# Reading a Nanobody Interface on a Response Regulator

A greasy hollow with a polar, partly acidic rim poses a double problem. A binder must fill the hollow with nonpolar side chains that fit, and it must also settle against a rim where charge and hydrogen bonding matter. The target here is a bacterial response regulator with a CheY-like receiver, an AAA-type ATPase and a DNA-binding domain; the sequence shown may be only one domain of it. The binder is a nanobody, numbered sequentially along the chain.

Target sequence: MDPQTRIVLIDDDQDACDLLKMQLEDTGRMLVRYNTNGAEALNFITQELPDIAILDINMPDTHGVEIASMLAENSATSSIPILYLSGMVTPDEAGNMARGENTPSLISKGSPIEELIAAIDNLTTS

Starting nanobody: QVQLVESGGGLVQPGGSLRLSCVASGFTFKYYTMNWFRQAPGKEREFVAGVFPAGLGTYYADSVKGRFTVSRDDAKNTVYLQMNSLKPEDTGVYYCKREDNSDDPELWGQGTQVTVSS

In silico complex, binder last:
Amino acid sequence: MDPQTRIVLIDDDQDACDLLKMQLEDTGRMLVRYNTNGAEALNFITQELPDIAILDINMPDTHGVEIASMLAENSATSSIPILYLSGMVTPDEAGNMARGENTPSLISKGSPIEELIAAIDNLTTS
Amino acid sequence: QVQLVESGGGLVQPGGSLRLSCVASGFTFKYYTMNWFRQAPGKEREFVAGVFPAGLGTYYADSVKGRFTVSRDDAKNTVYLQMNSLKPEDTGVYYCKREDNSDDPELWGQGTQVTVSS
Repeated sequence: MDPQTRIVLIDDDQDACDLLKMQLEDTGRMLVRYNTNGAEALNFITQELPDIAILDINMPDTHGVEIASMLAENSATSSIPILYLSGMVTPDEAGNMARGENTPSLISKGSPIEELIAAIDNLTTS
Repeated sequence: QVQLVESGGGLVQPGGSLRLSCVASGFTFKYYTMNWFRQAPGKEREFVAGVFPAGLGTYYADSVKGRFTVSRDDAKNTVYLQMNSLKPEDTGVYYCKREDNSDDPELWGQGTQVTVSS
């Protein structure tokens, strides 16, 4: 029985969620659940208890950083790694942002899916 | 109610520098991406620079890379734009915006005028 990496995705763009779910699950080793409503994100993640949460950083009403802050305050969810997505930057710009501190990872939505898969693997390997 | 107040604009010679400030209130500033836009006379607003929350980084329009630096101070609810090596093409009204992927006009400041002229 092969272990599956359990992923929760929070992004208000339904078509982006559907595409990312399909691409990630095509690896055969990832299971994606998503919610397009940022206001529901905290409860959704707490119910799912995934191996990683992938958050769109800019959403109407509720931002990914706010969700991550609330997850960190609850011991049941505080160990869940956070990966941010942004449509505001190109892959090159995201790669050039500050590194070397305990800063959460950020990936451009324009990145090849292989870059996202590698980031997920890096954050979930122990 | 979201309020954004820009300041620091003025008249400067080409090659000069200005530092803009945008003081925010009415929301939890530290959670939000903050962007600077500008609008030259007769043109549409254009993106200039942005800063993500939580130390996640900064990003710039190609026309200002290497000359402008955006930063934030969450304790003061303020975003800054340091503008160096100013050119006449940088002339315009500079606006800050709280970015949340919407076009709500209430997320914009009133603007501050920057004029670069010899």

On the target, I57, V65, Y84, M88, V89, M97 and L106 supply most of the nonpolar surface, while N58, D61, H63, E66 and E93 bring polarity or charge. In the starting model, the binder's CDR2 covers the greasy part: F52 reaches I57, S86, M88, V89, M97 and L106, P53 rests on I57 and V65, A54 meets V65, L56 sits against Y84 and L106, and Y59 touches M88, V89 and M97. CDR1 and CDR3 work along the rim.

Nothing here has been measured in a lab: the structures are modelled, and each effect is called from a structure prediction model's score for the interface. Whether any of these designs truly binds is unknown.

## P53T/G57P

Both mutations fall in CDR2. P53 lies on the target's I57 and V65, while G57 only grazes M97. Threonine replaces the proline, and proline replaces the glycine. Versus the best design so far, which is still the start, this variant is probably the weaker binder, by a wide margin, and it is dropped. The model settles on no reliable placement, so there are no new contacts to interpret. Threonine is more polar than proline, which may suit I57 and V65 less well, but the two mutations cannot be separated.

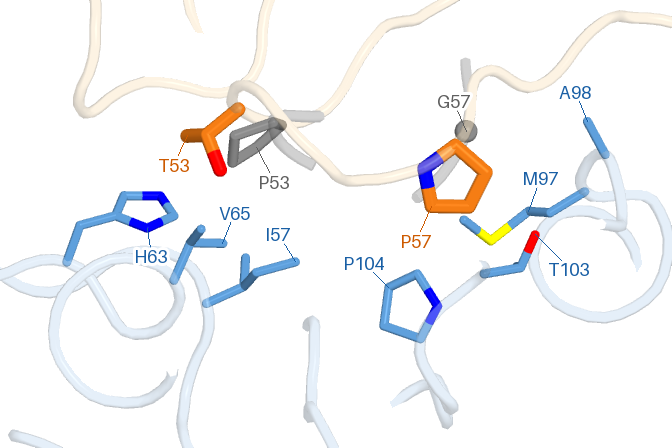
P53T/G57P in close-up, with old side chains gray, new ones orange and target residues blue, including I57, V65, M97 and T103. Each close-up shows one of several predicted models, with close polar atoms joined by dashes; the text counts only contacts that most of the models share.

## N101L

In CDR3, the side chain of N101 hydrogen-bonds to the backbone of the target's N58. Leucine cannot make that bond. If N101L is tested, it should come out ahead of the best design so far; it is carried forward. L101 now lies against P60, D61 and H63, and the neighboring S102 gains a backbone-to-backbone hydrogen bond with P60 as well as contact with it. Nonpolar contact probably repays the lost hydrogen bond.

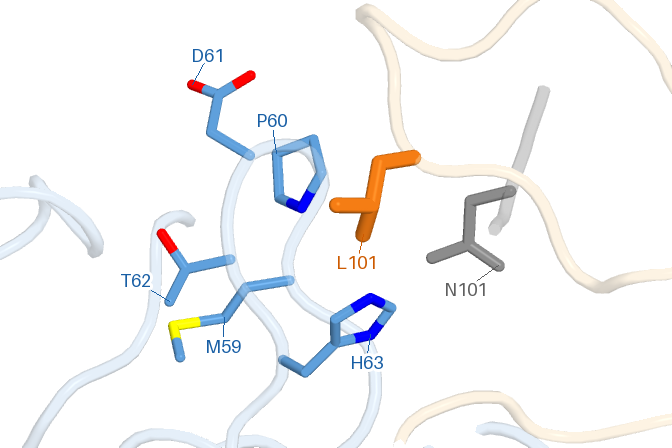
N101L in close-up, the old binder laid onto the new pose, with target residues M59, P60, D61, T62 and H63.

## P53M

This variant changes P53 alone, again from its place on I57 and V65, to the longer, flexible methionine. The predicted effect on binding is strongly unfavorable, and the mutation is not kept. The modelled pose is too uncertain to read. Since methionine is itself nonpolar, greasiness alone does not seem to be enough here; proline's compact, rigid shape may matter.

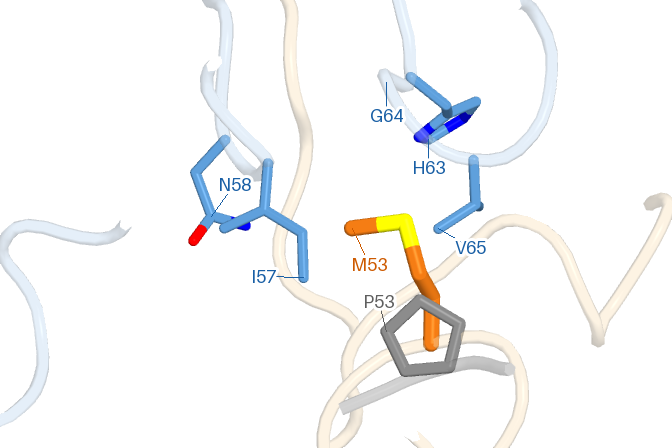
P53M in close-up, the variant laid onto the earlier design's pose, with target residues I57, N58, H63, G64 and V65.

## F52M

F52 is the central CDR2 side chain, touching I57, M88, V89, M97 and L106 on the target. Methionine keeps it nonpolar but removes the ring. The computed binding verdict for F52M in the binder is much worsened, so F52 stays. No dependable set of contacts emerges for M52. A plausible reading is that the pocket needs the broad, flat face of an aromatic ring.

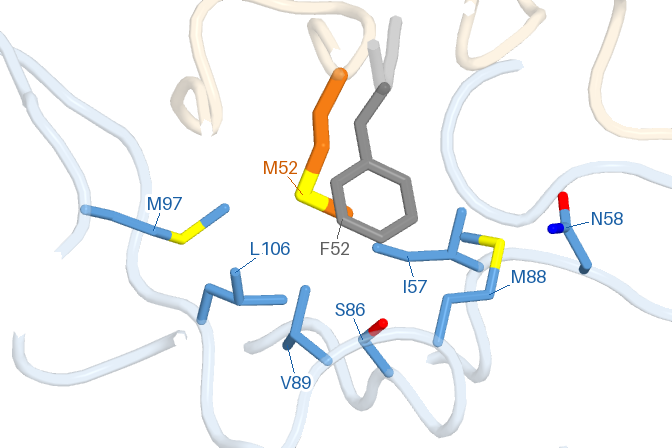
F52M in close-up, with target residues I57, S86, M88, V89, M97 and L106.

## L101F

L101, now part of the best design so far, lies against the target's P60, D61 and H63. Phenylalanine is also nonpolar, but bulkier. In the L101F variant, recognition of the target is predicted to be far poorer than in the best design so far, and leucine is retained. The model gives F101 no trustworthy position. Size is the likeliest objection, as the nonpolar character is unchanged.

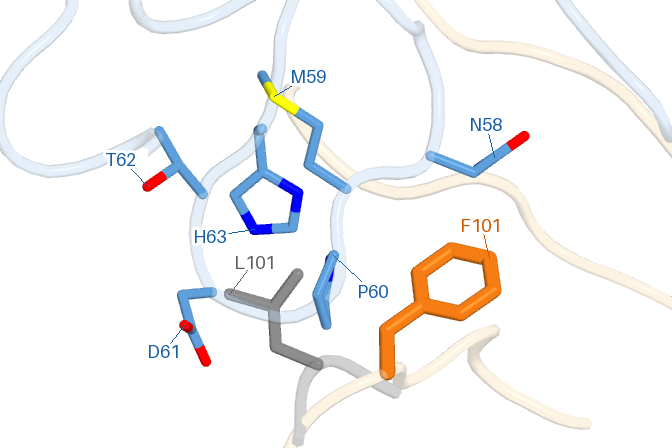
L101F in close-up, the variant laid onto the earlier design's pose, with target residues P60, D61, T62 and H63.

## T33Y

T33, in CDR1, makes only light contact with the target's N58 and M88. Tyrosine puts a large aromatic side chain in its place. Versus the best design so far, the T33Y variant is probably much the weaker binder, and it is set aside. Its pose cannot be modelled with confidence. The added bulk may have no room at this spot, though no contacts are available to confirm it.

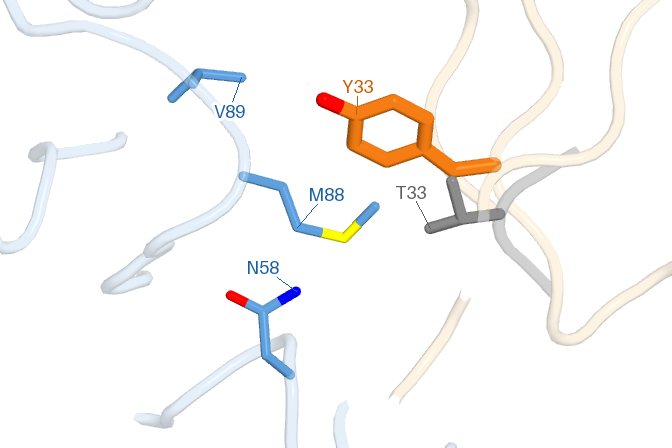
T33Y in close-up, with target residues N58, M88 and V89.

## Y31F/T58S

Y31, in CDR1, lies against the target's H63, V65 and E66, and its backbone hydrogen-bonds to H63. T58, in CDR2, just brushes M97. Phenylalanine drops the tyrosine's hydroxyl, and serine drops the threonine's methyl. If Y31F/T58S is tested, it should come out ahead of the best design so far, and both mutations are carried forward. Yet the listed contacts are the same before and after, including the backbone hydrogen bond at position 31. They do not explain the gain, nor show which mutation matters.

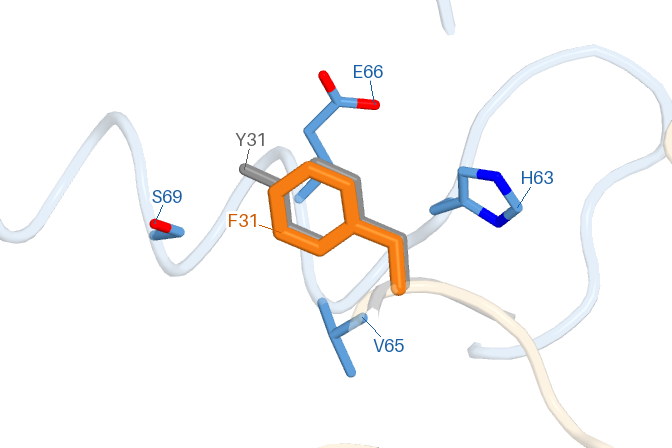
Y31F in close-up, from the Y31F/T58S variant, with target residues H63, V65, E66 and S69.

## G57Y

G57 is revisited on its own. This CDR2 glycine has no side chain and makes slight contact with M97; tyrosine fills the space with a large ring. The predicted effect on binding is heavily unfavorable, so glycine remains. Again the model commits to no clear arrangement. Crowding is a reasonable suspicion, since the change is chiefly one of size.

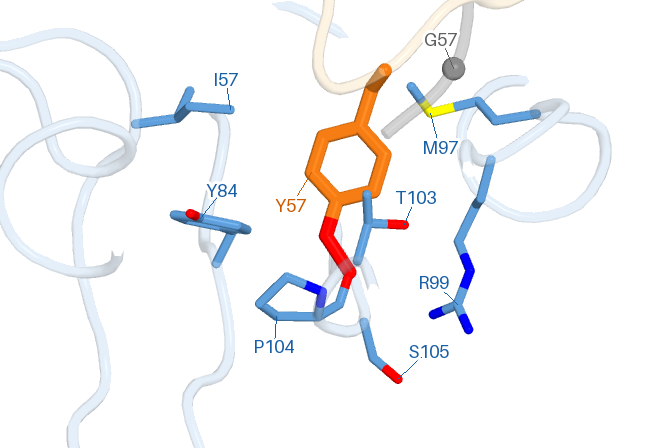
G57Y in close-up, with target residues I57, Y84, M97, R99, T103 and P104.

## E99I

E99, in CDR3, touches the target's M88. Isoleucine swaps its negative charge for a branched, nonpolar side chain. The computed binding verdict for E99I in the binder is much worsened, and glutamate is kept. The binder now sits differently, with I99 against E93 rather than M88. A greasy side chain beside a charged one is a poor chemical match, which may contribute, but the shift in pose clouds any simple cause.

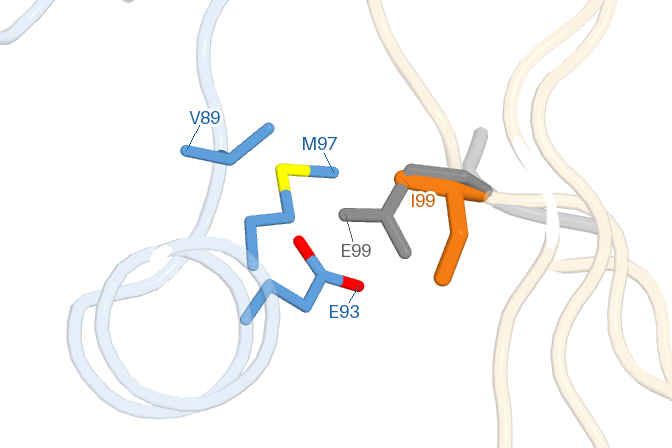
E99I in close-up, the old binder laid onto the new pose, with target residues V89, E93 and M97.

## L101N/S102E

Two neighbors in CDR3 change together. L101 touches the target's P60, D61, T62 and H63; S102 contacts P60 and hydrogen-bonds to its backbone through both its own backbone and its side chain. Asparagine and glutamate replace them. In this variant, recognition of the target is predicted to be far poorer than in the best design so far, and neither mutation is kept. N101's side chain hydrogen-bonds to the backbone of M59 and the residue touches M59 and P60, but E102 lies near D12, another negative charge. F52 gains S86, while F31 loses its backbone hydrogen bond to H63. Charge repulsion probably hurts, though the pair cannot be untangled.

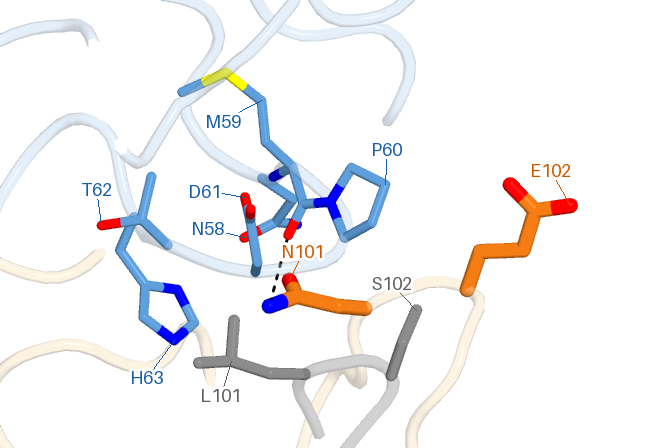
L101N/S102E in close-up, with target residues N58, M59, P60, D61, T62 and H63.

## S102P

Here S102 changes alone, from the same contact and hydrogen bonds with P60. Proline replaces its small polar side chain with a compact nonpolar one. Versus the best design so far, the S102P variant is probably the stronger binder, and it is carried forward. The hydrogen bonds disappear, but P102 now rests on N58, M59 and P60. L101 trades P60 for N58, and F52 picks up S86. Wider nonpolar contact may outweigh the lost bonds, even though the binder's D104 now lies near D61, a like charge.

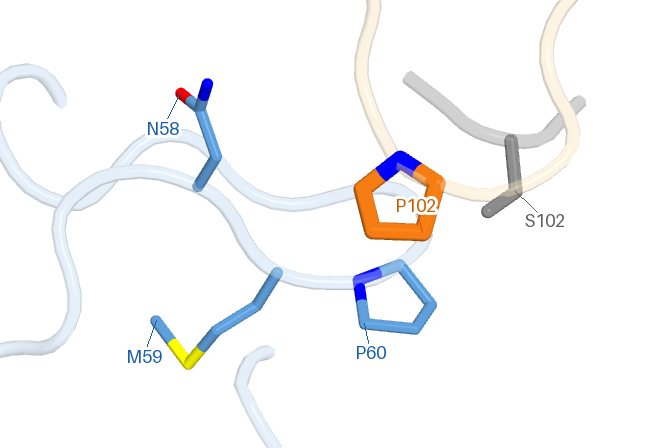
S102P in close-up, the old binder laid onto the new pose, with target residues N58, M59 and P60.

## L101Y

L101 now touches the target's N58, D61, T62 and H63. Tyrosine brings both an aromatic ring and a hydroxyl. If L101Y is tested, it should come out far behind the best design so far, and leucine stays. Y101 does gain a hydrogen bond to D12 and contacts D12, N58, M59 and P60. In exchange, contact with D61, T62 and H63 goes, F31 loses its backbone hydrogen bond to H63, and P102 no longer touches N58 or M59. The larger side chain probably disturbs its neighbors more than one new bond can repay.

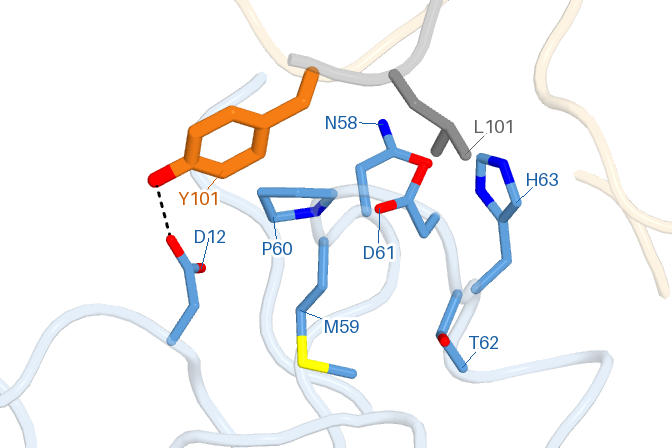
L101Y in close-up, with target residues D12, N58, M59, P60, D61 and H63.

## G55T/L56R

Both positions are in CDR2. G55 skims T103, and L56 lies against Y84, P104 and L106. Threonine adds a side chain at the first, and arginine puts a long, positively charged one at the second. The predicted effect on binding is severely unfavorable, and the variant is discarded. No firm pose is available. Placing a charge against the nonpolar L106 is a likely problem, but G55T may share the blame.

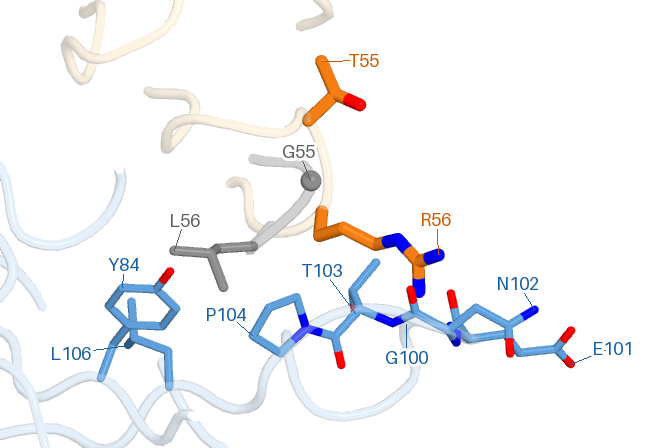
G55T/L56R in close-up, the variant laid onto the earlier design's pose, with target residues Y84, T103, P104 and L106.

## L56E

This variant alters L56 alone, from the same contacts with Y84, P104 and L106, to negatively charged glutamate. The computed binding verdict for L56E in the binder is much worsened; leucine is kept. The modelled placement is once more unreliable. Glutamate gives up nonpolar character where the target offers a mostly nonpolar surface, a probable cost.

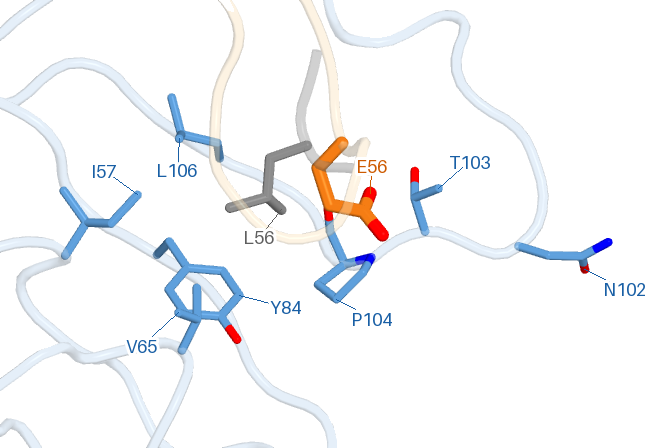
L56E in close-up, the variant laid onto the earlier design's pose, with target residues Y84, T103, P104 and L106.

## L56F

The same leucine, with the same three neighbors, now becomes phenylalanine, which is nonpolar but larger. In the L56F variant, recognition of the target is predicted to be far poorer than in the best design so far, so L56 stands. The model offers no confident contacts. With greasiness preserved, the ring's size or shape is the natural suspect.

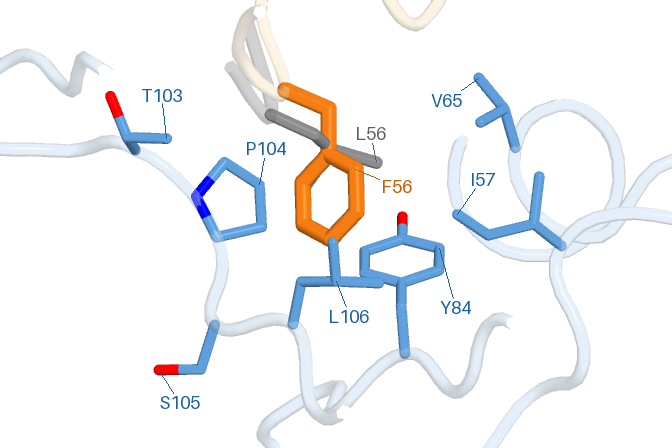
L56F in close-up, with target residues I57, Y84, P104, S105 and L106.

## The final design

The overall best is the S102P variant, which also carries N101L, Y31F and T58S. It is predicted to bind far better than the start, with a confidently modelled interface.

Final nanobody: QVQLVESGGGLVQPGGSLRLSCVASGFTFKFYTMNWFRQAPGKEREFVAGVFPAGLGSYYADSVKGRFTVSRDDAKNTVYLQMNSLKPEDTGVYYCKREDLPDDPELWGQGTQVTVSS

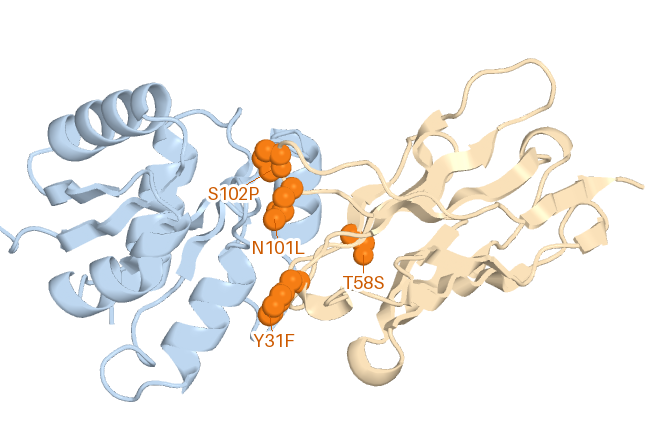
The whole final complex, target pale blue and binder pale orange, with side chains that differ from the start as orange spheres.

## What this target wants from a binder

The predictions favor a snug nonpolar CDR2. Position 52 calls for an aromatic ring over I57, M88, V89, M97 and L106; methionine is not an adequate substitute. Position 53 favors proline against I57 and V65, and position 56 favors leucine against Y84, P104 and L106. At 56, glutamate and phenylalanine each fail alone, so neither charge nor extra bulk looks welcome; arginine also fails, but alongside G55T. Glycine is the safe choice at 57, where tyrosine fails alone and proline fails only in company.

On the rim, position 101 favors leucine: it improves on the original asparagine, while phenylalanine and tyrosine appear too large. Proline is favored at 102, against N58, M59 and P60. Glutamate there is suspect because of nearby D12, although it was tried only with L101N. In CDR1, a small residue at 33 is preferable to tyrosine. Phenylalanine at 31 and serine at 58 help as a pair, with no way to divide the credit. Glutamate at 99 should stay in preference to isoleucine.

The broad lesson is to match size as well as polarity, and to be wary of adding negative charge near D12 or D61. A new hydrogen bond is no guarantee of a better interface if it costs the contacts around it.